The target is a GIY-YIG domain-containing protein from Alphaproteobacteria, with this sequence: MELRVTRSAHVYVMTNKPMGILYIGVTDNLPARITAHRSGTGSEFCRKWQLKRLVYVEPFDRIDEAIAREKALKKWNRLWKLRLVCEANPEWADLFETISG

The starting binder is a nanobody, numbered sequentially rather than by an antibody scheme: EVQLVESGGRLVRTGGSLRLSCAASGLTSSFNFASWFRQAPGKEREVVADINTRTGWTWHADFVKGRFTISRDNAKNTVYLQMNSLKPEDTAVYYCARARGAGPSSYSHWGQGTQVTVSS

Predicted starting complex, target first:
């Protein structure tokens, strides 16, 4: 059994459906931020497009590392973002239940 | 060593069709992605289509969607690009490339390119 390492920051991707609209974000409180997106009180983009499915999570020890990664991912074209999600989460499963315990 | 050889590029008329091939040798299991790129004179290289050679998942750029189709034949280690309804703006050198990971910097092997010219 691997020890669970507490991380201070995460980069994440929200979507509405497999191969759908993608929203890339960064947070130091993943459960709270995803809950806000799902309830419509997060980003206006996620509310407008109903992006309620969390499909990718990447942990970081430091928030500045996560911010740098988020900025790099935002510069990627759609193909690279889709490949990232598909390789990590081939079923495009909603990961919210795994983070909200 | 991995080698990629494109073929099939030629001169065709507007509205015509072509099929490009990219034969690979020396592949290992770590090369899950194959892509077609194109580069017109004076322009930057741009991705046209992508396939996950393990799962068959495909992607096509919007500017070719409905006209171009990427496919594979794993028995021959070959990836294809079927190009229909060709337009003069499709004139470019087409390259195949293989990648091990998701990001754009993951492309490690490129073919020499094959010229496609679409005349009016």

The target site is a helical stretch carrying Leu79, Trp80, Leu82, Arg83, Leu84 and Glu87, together with loop residues Trp76 and Asn77. Each round changes the best design so far, called the baseline. All structures and effects on binding described here are computed predictions, not laboratory measurements.

## Round 1: positions 33, 50 and 107

The binder takes Phe33 to Tyr, Asp50 to Trp and Tyr107 to Met. Predicted binding is much weaker, with no reliable placement. In the baseline, all three meet target Arg83: Phe33 by packing, Asp50 by a salt bridge and Tyr107 by a hydrogen bond. Removing those polar partners is a plausible cause, though no change is isolated.

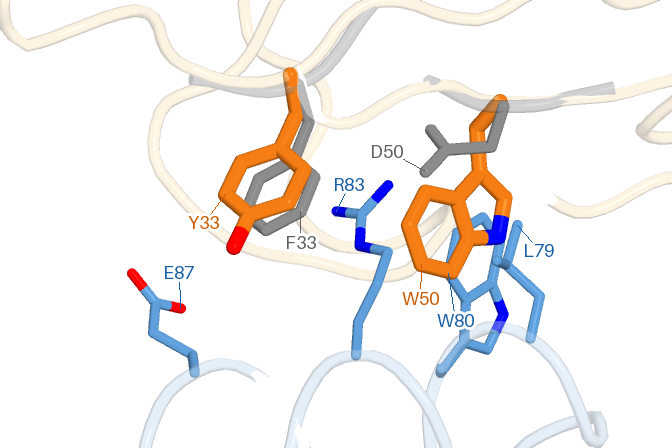
Asp50 to Trp and Phe33 to Tyr are overlaid on the earlier pose, with old side chains gray, new ones orange, and target Leu79, Trp80, Arg83 and Glu87 blue. Each close-up shows one of several predicted models, with close polar atoms joined by dashes; some don't hold up in repeat predictions, and the text doesn't count them.

## Round 2: position 102

Changing Ala102 to Thr in CDR3 is expected to reduce affinity. Alanine rests against target Arg83 and Leu84, and its backbone hydrogen-bonds to Arg83. The variant's pose is uncertain, but a branched side chain may fit poorly so close to the helix.

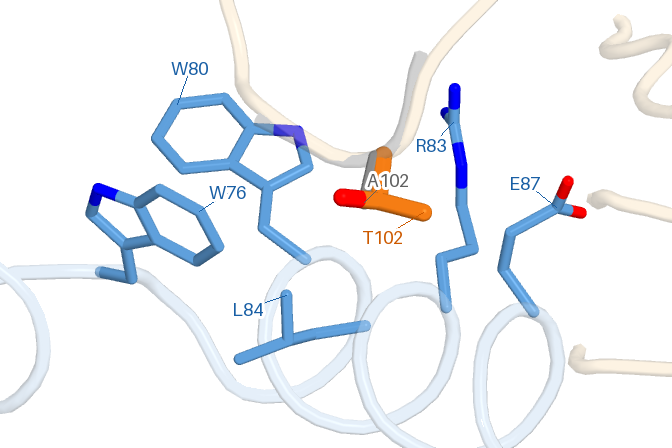
Ala102 to Thr is shown with target Arg83, Leu84 and Glu87.

## Round 3: position 100

Arg100 to Ser, in CDR3, is predicted to be helpful and enters the baseline. Arginine only grazes target Glu87, and serine makes no lasting contact, so the contacts at this position do not explain the gain.

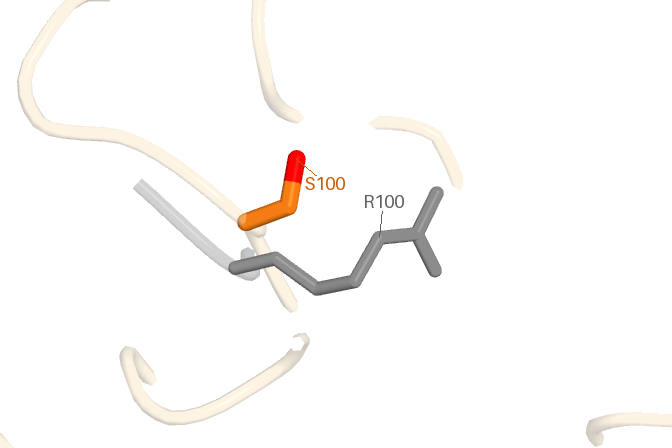
Arg100 to Ser appears with no target residue near enough to draw.

## Round 4: positions 33, 59 and 103

With Phe33 to Asp, Trp59 to Leu and Gly103 to Tyr, the nanobody is expected to be a far weaker binder. No dependable pose emerges. Baseline Phe33 lies against target Arg83 and Glu87, Trp59 covers target Leu79, and Gly103 skims the site. Lost aromatic packing, repulsion from Glu87 and crowding could each contribute.

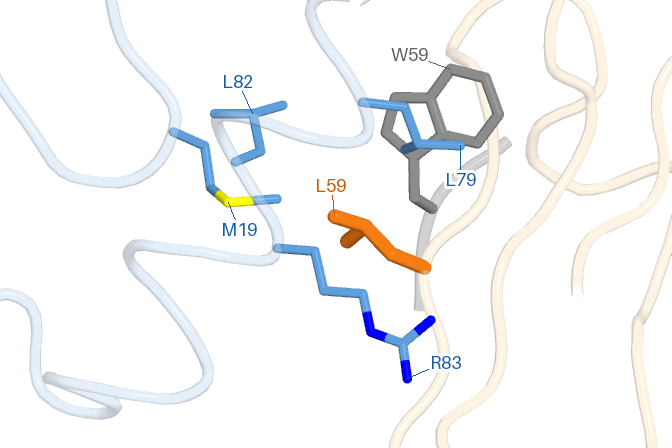
Trp59 to Leu is shown with target Met19, Leu79, Leu82 and Arg83.

## Round 5: positions 33, 50 and 102

Combining Phe33 to Arg, Asp50 to Ala and Ala102 to Tyr in the binder is predicted to be very harmful. The complex is unresolved. The changes remove the salt-bridge partner of target Arg83, put a positive charge beside that arginine and enlarge a closely packed alanine. Their separate costs are unknown.

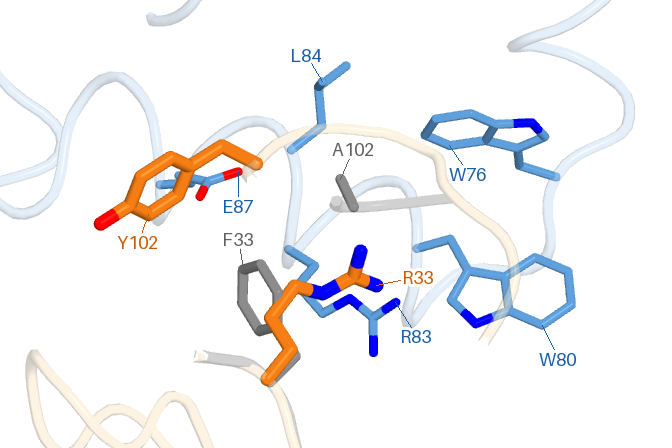
Ala102 to Tyr and Phe33 to Arg are overlaid on the earlier pose near target Arg83, Leu84 and Glu87.

## Round 6: position 35

After Ser35 to Trp in CDR1, predicted binding is much weaker. Serine just reaches target Arg83, while the tryptophan variant cannot be placed reliably. There is probably too little room for an indole ring.

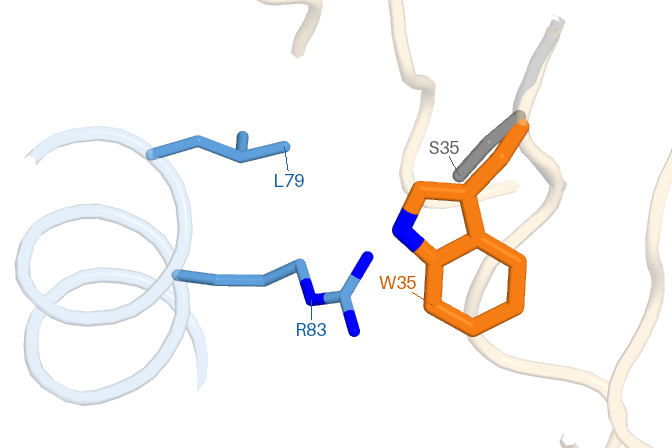
Ser35 to Trp is overlaid on the earlier pose beside target Leu79 and Arg83.

## Round 7: positions 35, 104 and 107

The binder changes Ser35 to Glu, Pro104 to Met and Tyr107 to Trp are expected to reduce affinity sharply. In the baseline, Ser35 brushes target Arg83, Tyr107 hydrogen-bonds to it, and Pro104 nestles against target Trp76 and Trp80. Larger side chains may disturb both patches, but no trustworthy pose shows how.

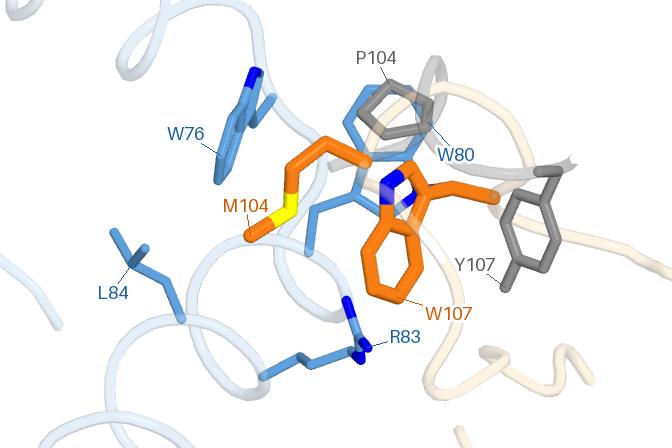
Pro104 to Met and Tyr107 to Trp appear with target Trp76, Trp80, Arg83 and Leu84.

## Round 8: position 104

Pro104 to Met alone is predicted to be very harmful, leaving the binder without a credible pose. Proline's compact ring suits the flat faces of target Trp76 and Trp80 and restrains the CDR3 backbone. Flexible methionine probably cannot reproduce that shape.

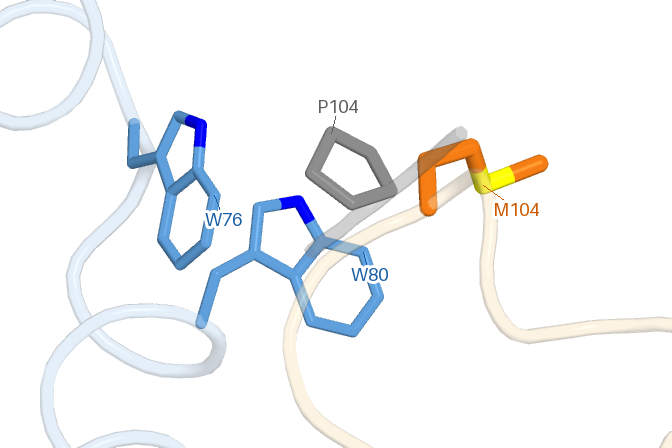
Pro104 to Met is shown beside target Trp76 and Trp80.

## Round 9: position 102

The Ala102 to Trp variant is expected to be a much weaker binder. Baseline alanine fits against target Trp76, Arg83 and Leu84. The new contacts are uncertain, but the bulk plausibly pushes the backbone away from its hydrogen bond to Arg83.

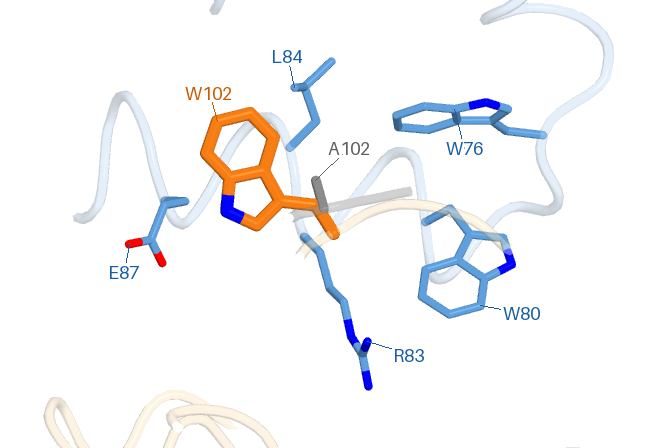
Ala102 to Trp appears among target Trp76, Trp80, Arg83, Leu84 and Glu87.

## Round 10: positions 102, 103 and 106

CDR3 takes Ala102 to Tyr, Gly103 to Val and Ser106 to Glu. Predicted binding is far weaker, and no clear pose forms. All three original residues are small and lie near target Arg83, so enlarging them together may keep the loop from seating.

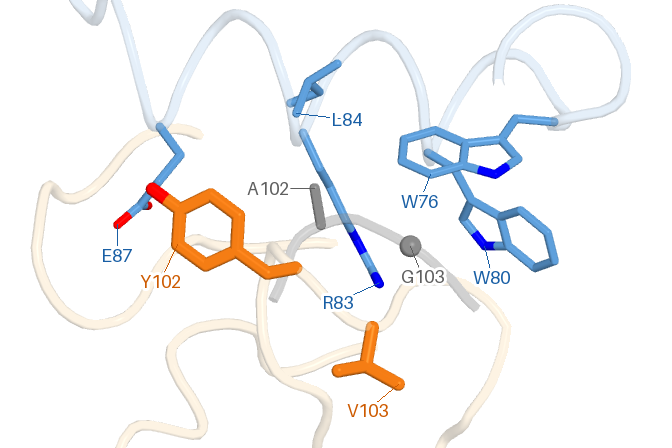
Ala102 to Tyr and Gly103 to Val are shown with target Trp76, Trp80 and Arg83.

## Round 11: positions 35, 106 and 107

Together, the binder changes Ser35 to Val, Ser106 to Ala and Tyr107 to Lys are expected to reduce affinity. Valine keeps a glancing contact with target Arg83, but Ala106 and Lys107 hold no steady contact. Arg83 loses its hydrogen bonds to the tyrosine and to the binder's Gly101 backbone, which may explain the decline.

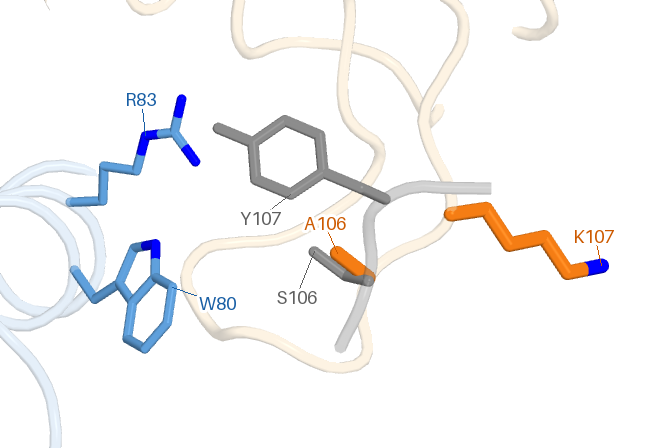
Tyr107 to Lys and Ser106 to Ala appear with target Trp80 and Arg83.

## Round 12: position 103

Gly103 to Ile in CDR3 is predicted to be very harmful. Glycine lightly touches target Trp76, Trp80 and Arg83, whereas the variant has no reliable placement. A branched side chain may crowd the site or strain the loop.

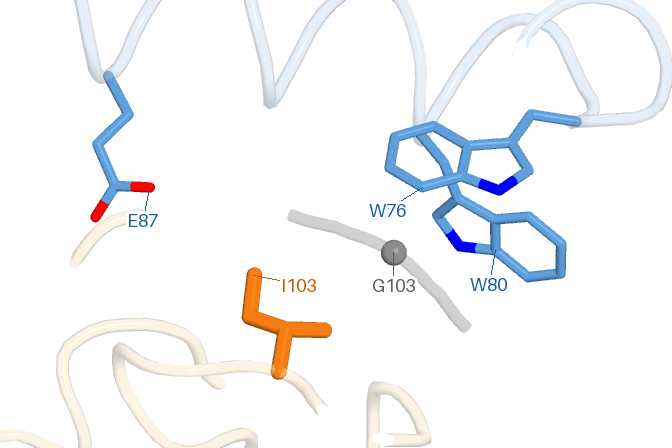
Gly103 to Ile is overlaid on the earlier pose with target Trp76, Trp80 and Glu87.

## Round 13: position 103

Gly103 to Ala is predicted to be harmless but no real help, so the baseline keeps glycine. The added methyl group rests against target Trp76. The position apparently has room for a small side chain.

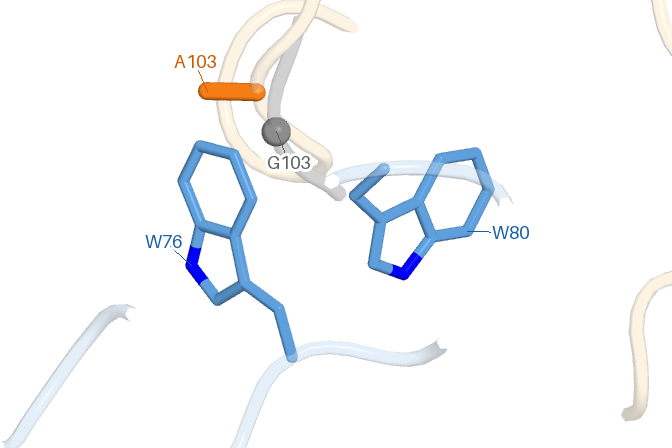
Gly103 to Ala is shown beside target Trp76 and Trp80.

## Round 14: position 101

With Gly101 to Trp in CDR3, predicted binding is much weaker. Glycine hydrogen-bonds to target Arg83 through its backbone. The variant's pose is unclear, and tryptophan may disfavor the loop shape that this bond requires.

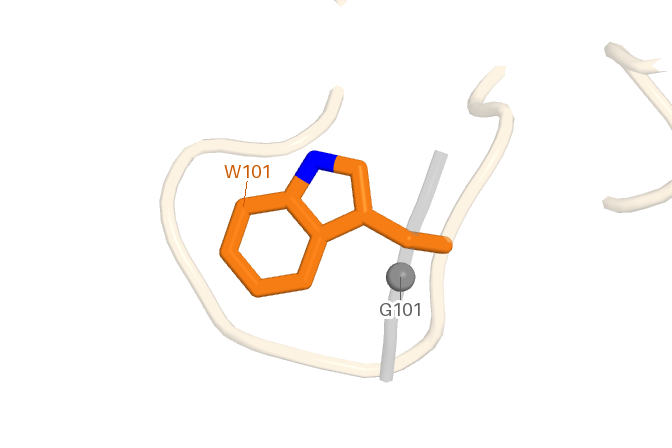
Gly101 to Trp appears with no target residue close enough to draw.

## Round 15: position 33

Phe33 to Trp in CDR1 is expected to enhance affinity and is carried forward. Phenylalanine only leans against target Arg83 and Glu87. Tryptophan keeps the Arg83 packing and hydrogen-bonds to Glu87, while binder Tyr107 gains contact with target Trp80. A ring bearing a donor seems to suit these oppositely charged neighbors.

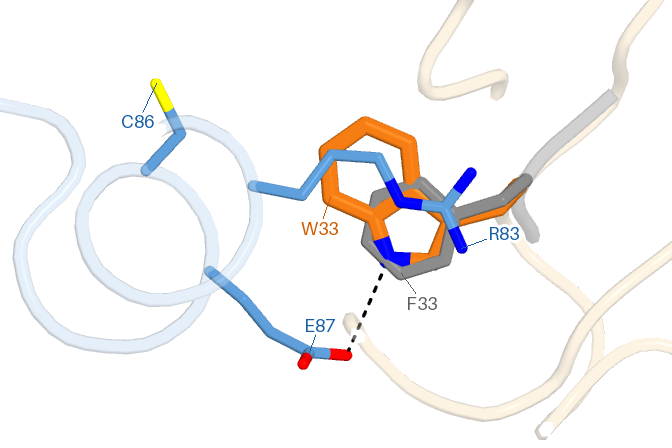
Phe33 to Trp is shown with target Arg83, Cys86 and Glu87.

## Round 16: position 107

The Tyr107 to Ile variant is expected to be a far weaker binder. Tyrosine lies against target Trp80 and hydrogen-bonds to target Arg83; isoleucine does neither. Binder Trp33 gains contact with target Cys86, but binder Gly101 and Ala102 lose their backbone bonds to Arg83. The tyrosine probably helps align that arginine with the loop.

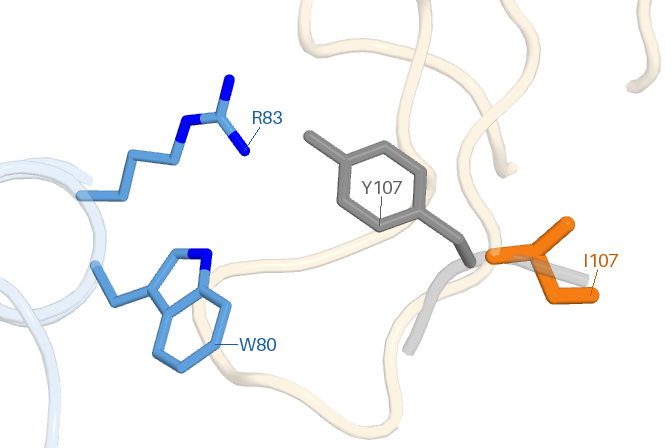
Tyr107 to Ile appears beside target Trp80 and Arg83.

## Round 17: positions 31, 32 and 33

CDR1 takes Phe31 to Asp, Asn32 to Ile and Trp33 to Tyr. Predicted binding is stronger, and all three join the baseline. Positions 31 and 32 make no stable target contact before or after. Tyr33 keeps the packing with target Arg83 and the hydrogen bond to target Glu87, and also rests against Glu87. Binder Ala102 gives up contact with target Trp76 and gains a backbone bond to Glu87. Closer engagement of Glu87 may explain the gain, but no single change can be credited.

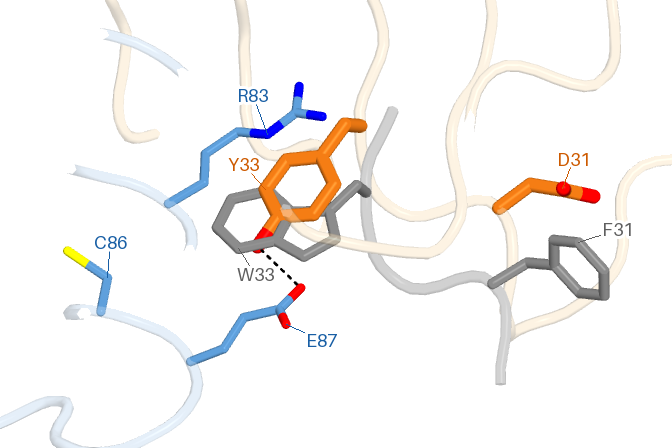
Trp33 to Tyr and Phe31 to Asp are shown with target Arg83, Cys86 and Glu87.

## Round 18: position 104

On this baseline, Pro104 to Met is expected to reduce affinity greatly. Methionine still meets target Trp80 but loses Trp76, and binder Ala102 loses its backbone bonds to target Arg83 and Glu87. This supports a role for proline in shaping the loop.

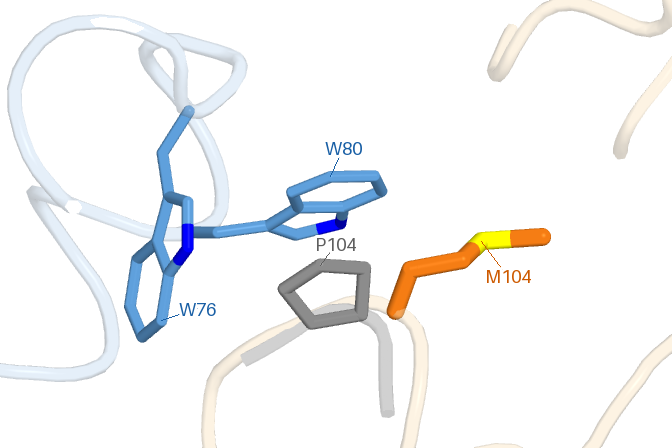
Pro104 to Met appears with target Trp76 and Trp80.

## The best design and what the target favors

The best-ranked sequence is: EVQLVESGGRLVRTGGSLRLSCAASGLTSSDIYASWFRQAPGKEREVVADINTRTGWTWHADFVKGRFTISRDNAKNTVYLQMNSLKPEDTAVYYCARASGAGPSSYSHWGQGTQVTVSS

It differs from the start by Phe31 to Asp, Asn32 to Ile, Phe33 to Tyr and Arg100 to Ser. Its predicted binding is far stronger, with moderate confidence in the modelled interface.

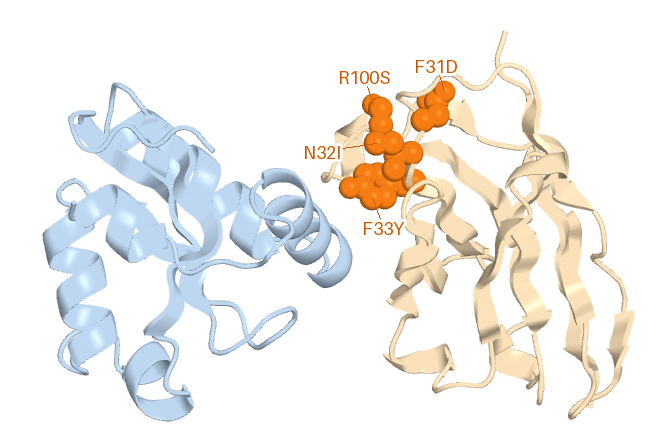
The final complex shows the target in pale blue and the binder in pale orange, with changed side chains as orange spheres.

The predictions favor a binder that surrounds target Arg83 with an acid at position 50, a tyrosine at 107 and the backbone of residues 101 and 102. At binder position 33, they favor an aromatic ring that can also hydrogen-bond to target Glu87. Binder Val47, Asp50 and Trp59 cover target Leu79, although none is tested alone, and proline at 104 fits target Trp76 and Trp80.

Close to the helix, the predictions favor small binder residues: glycine at 101, alanine at 102, and glycine or alanine at 103. Serine also ranks above arginine at 100. They argue against bulk at 35 or 101 to 103, against methionine at 104, and against stripping target Arg83 of its polar partners.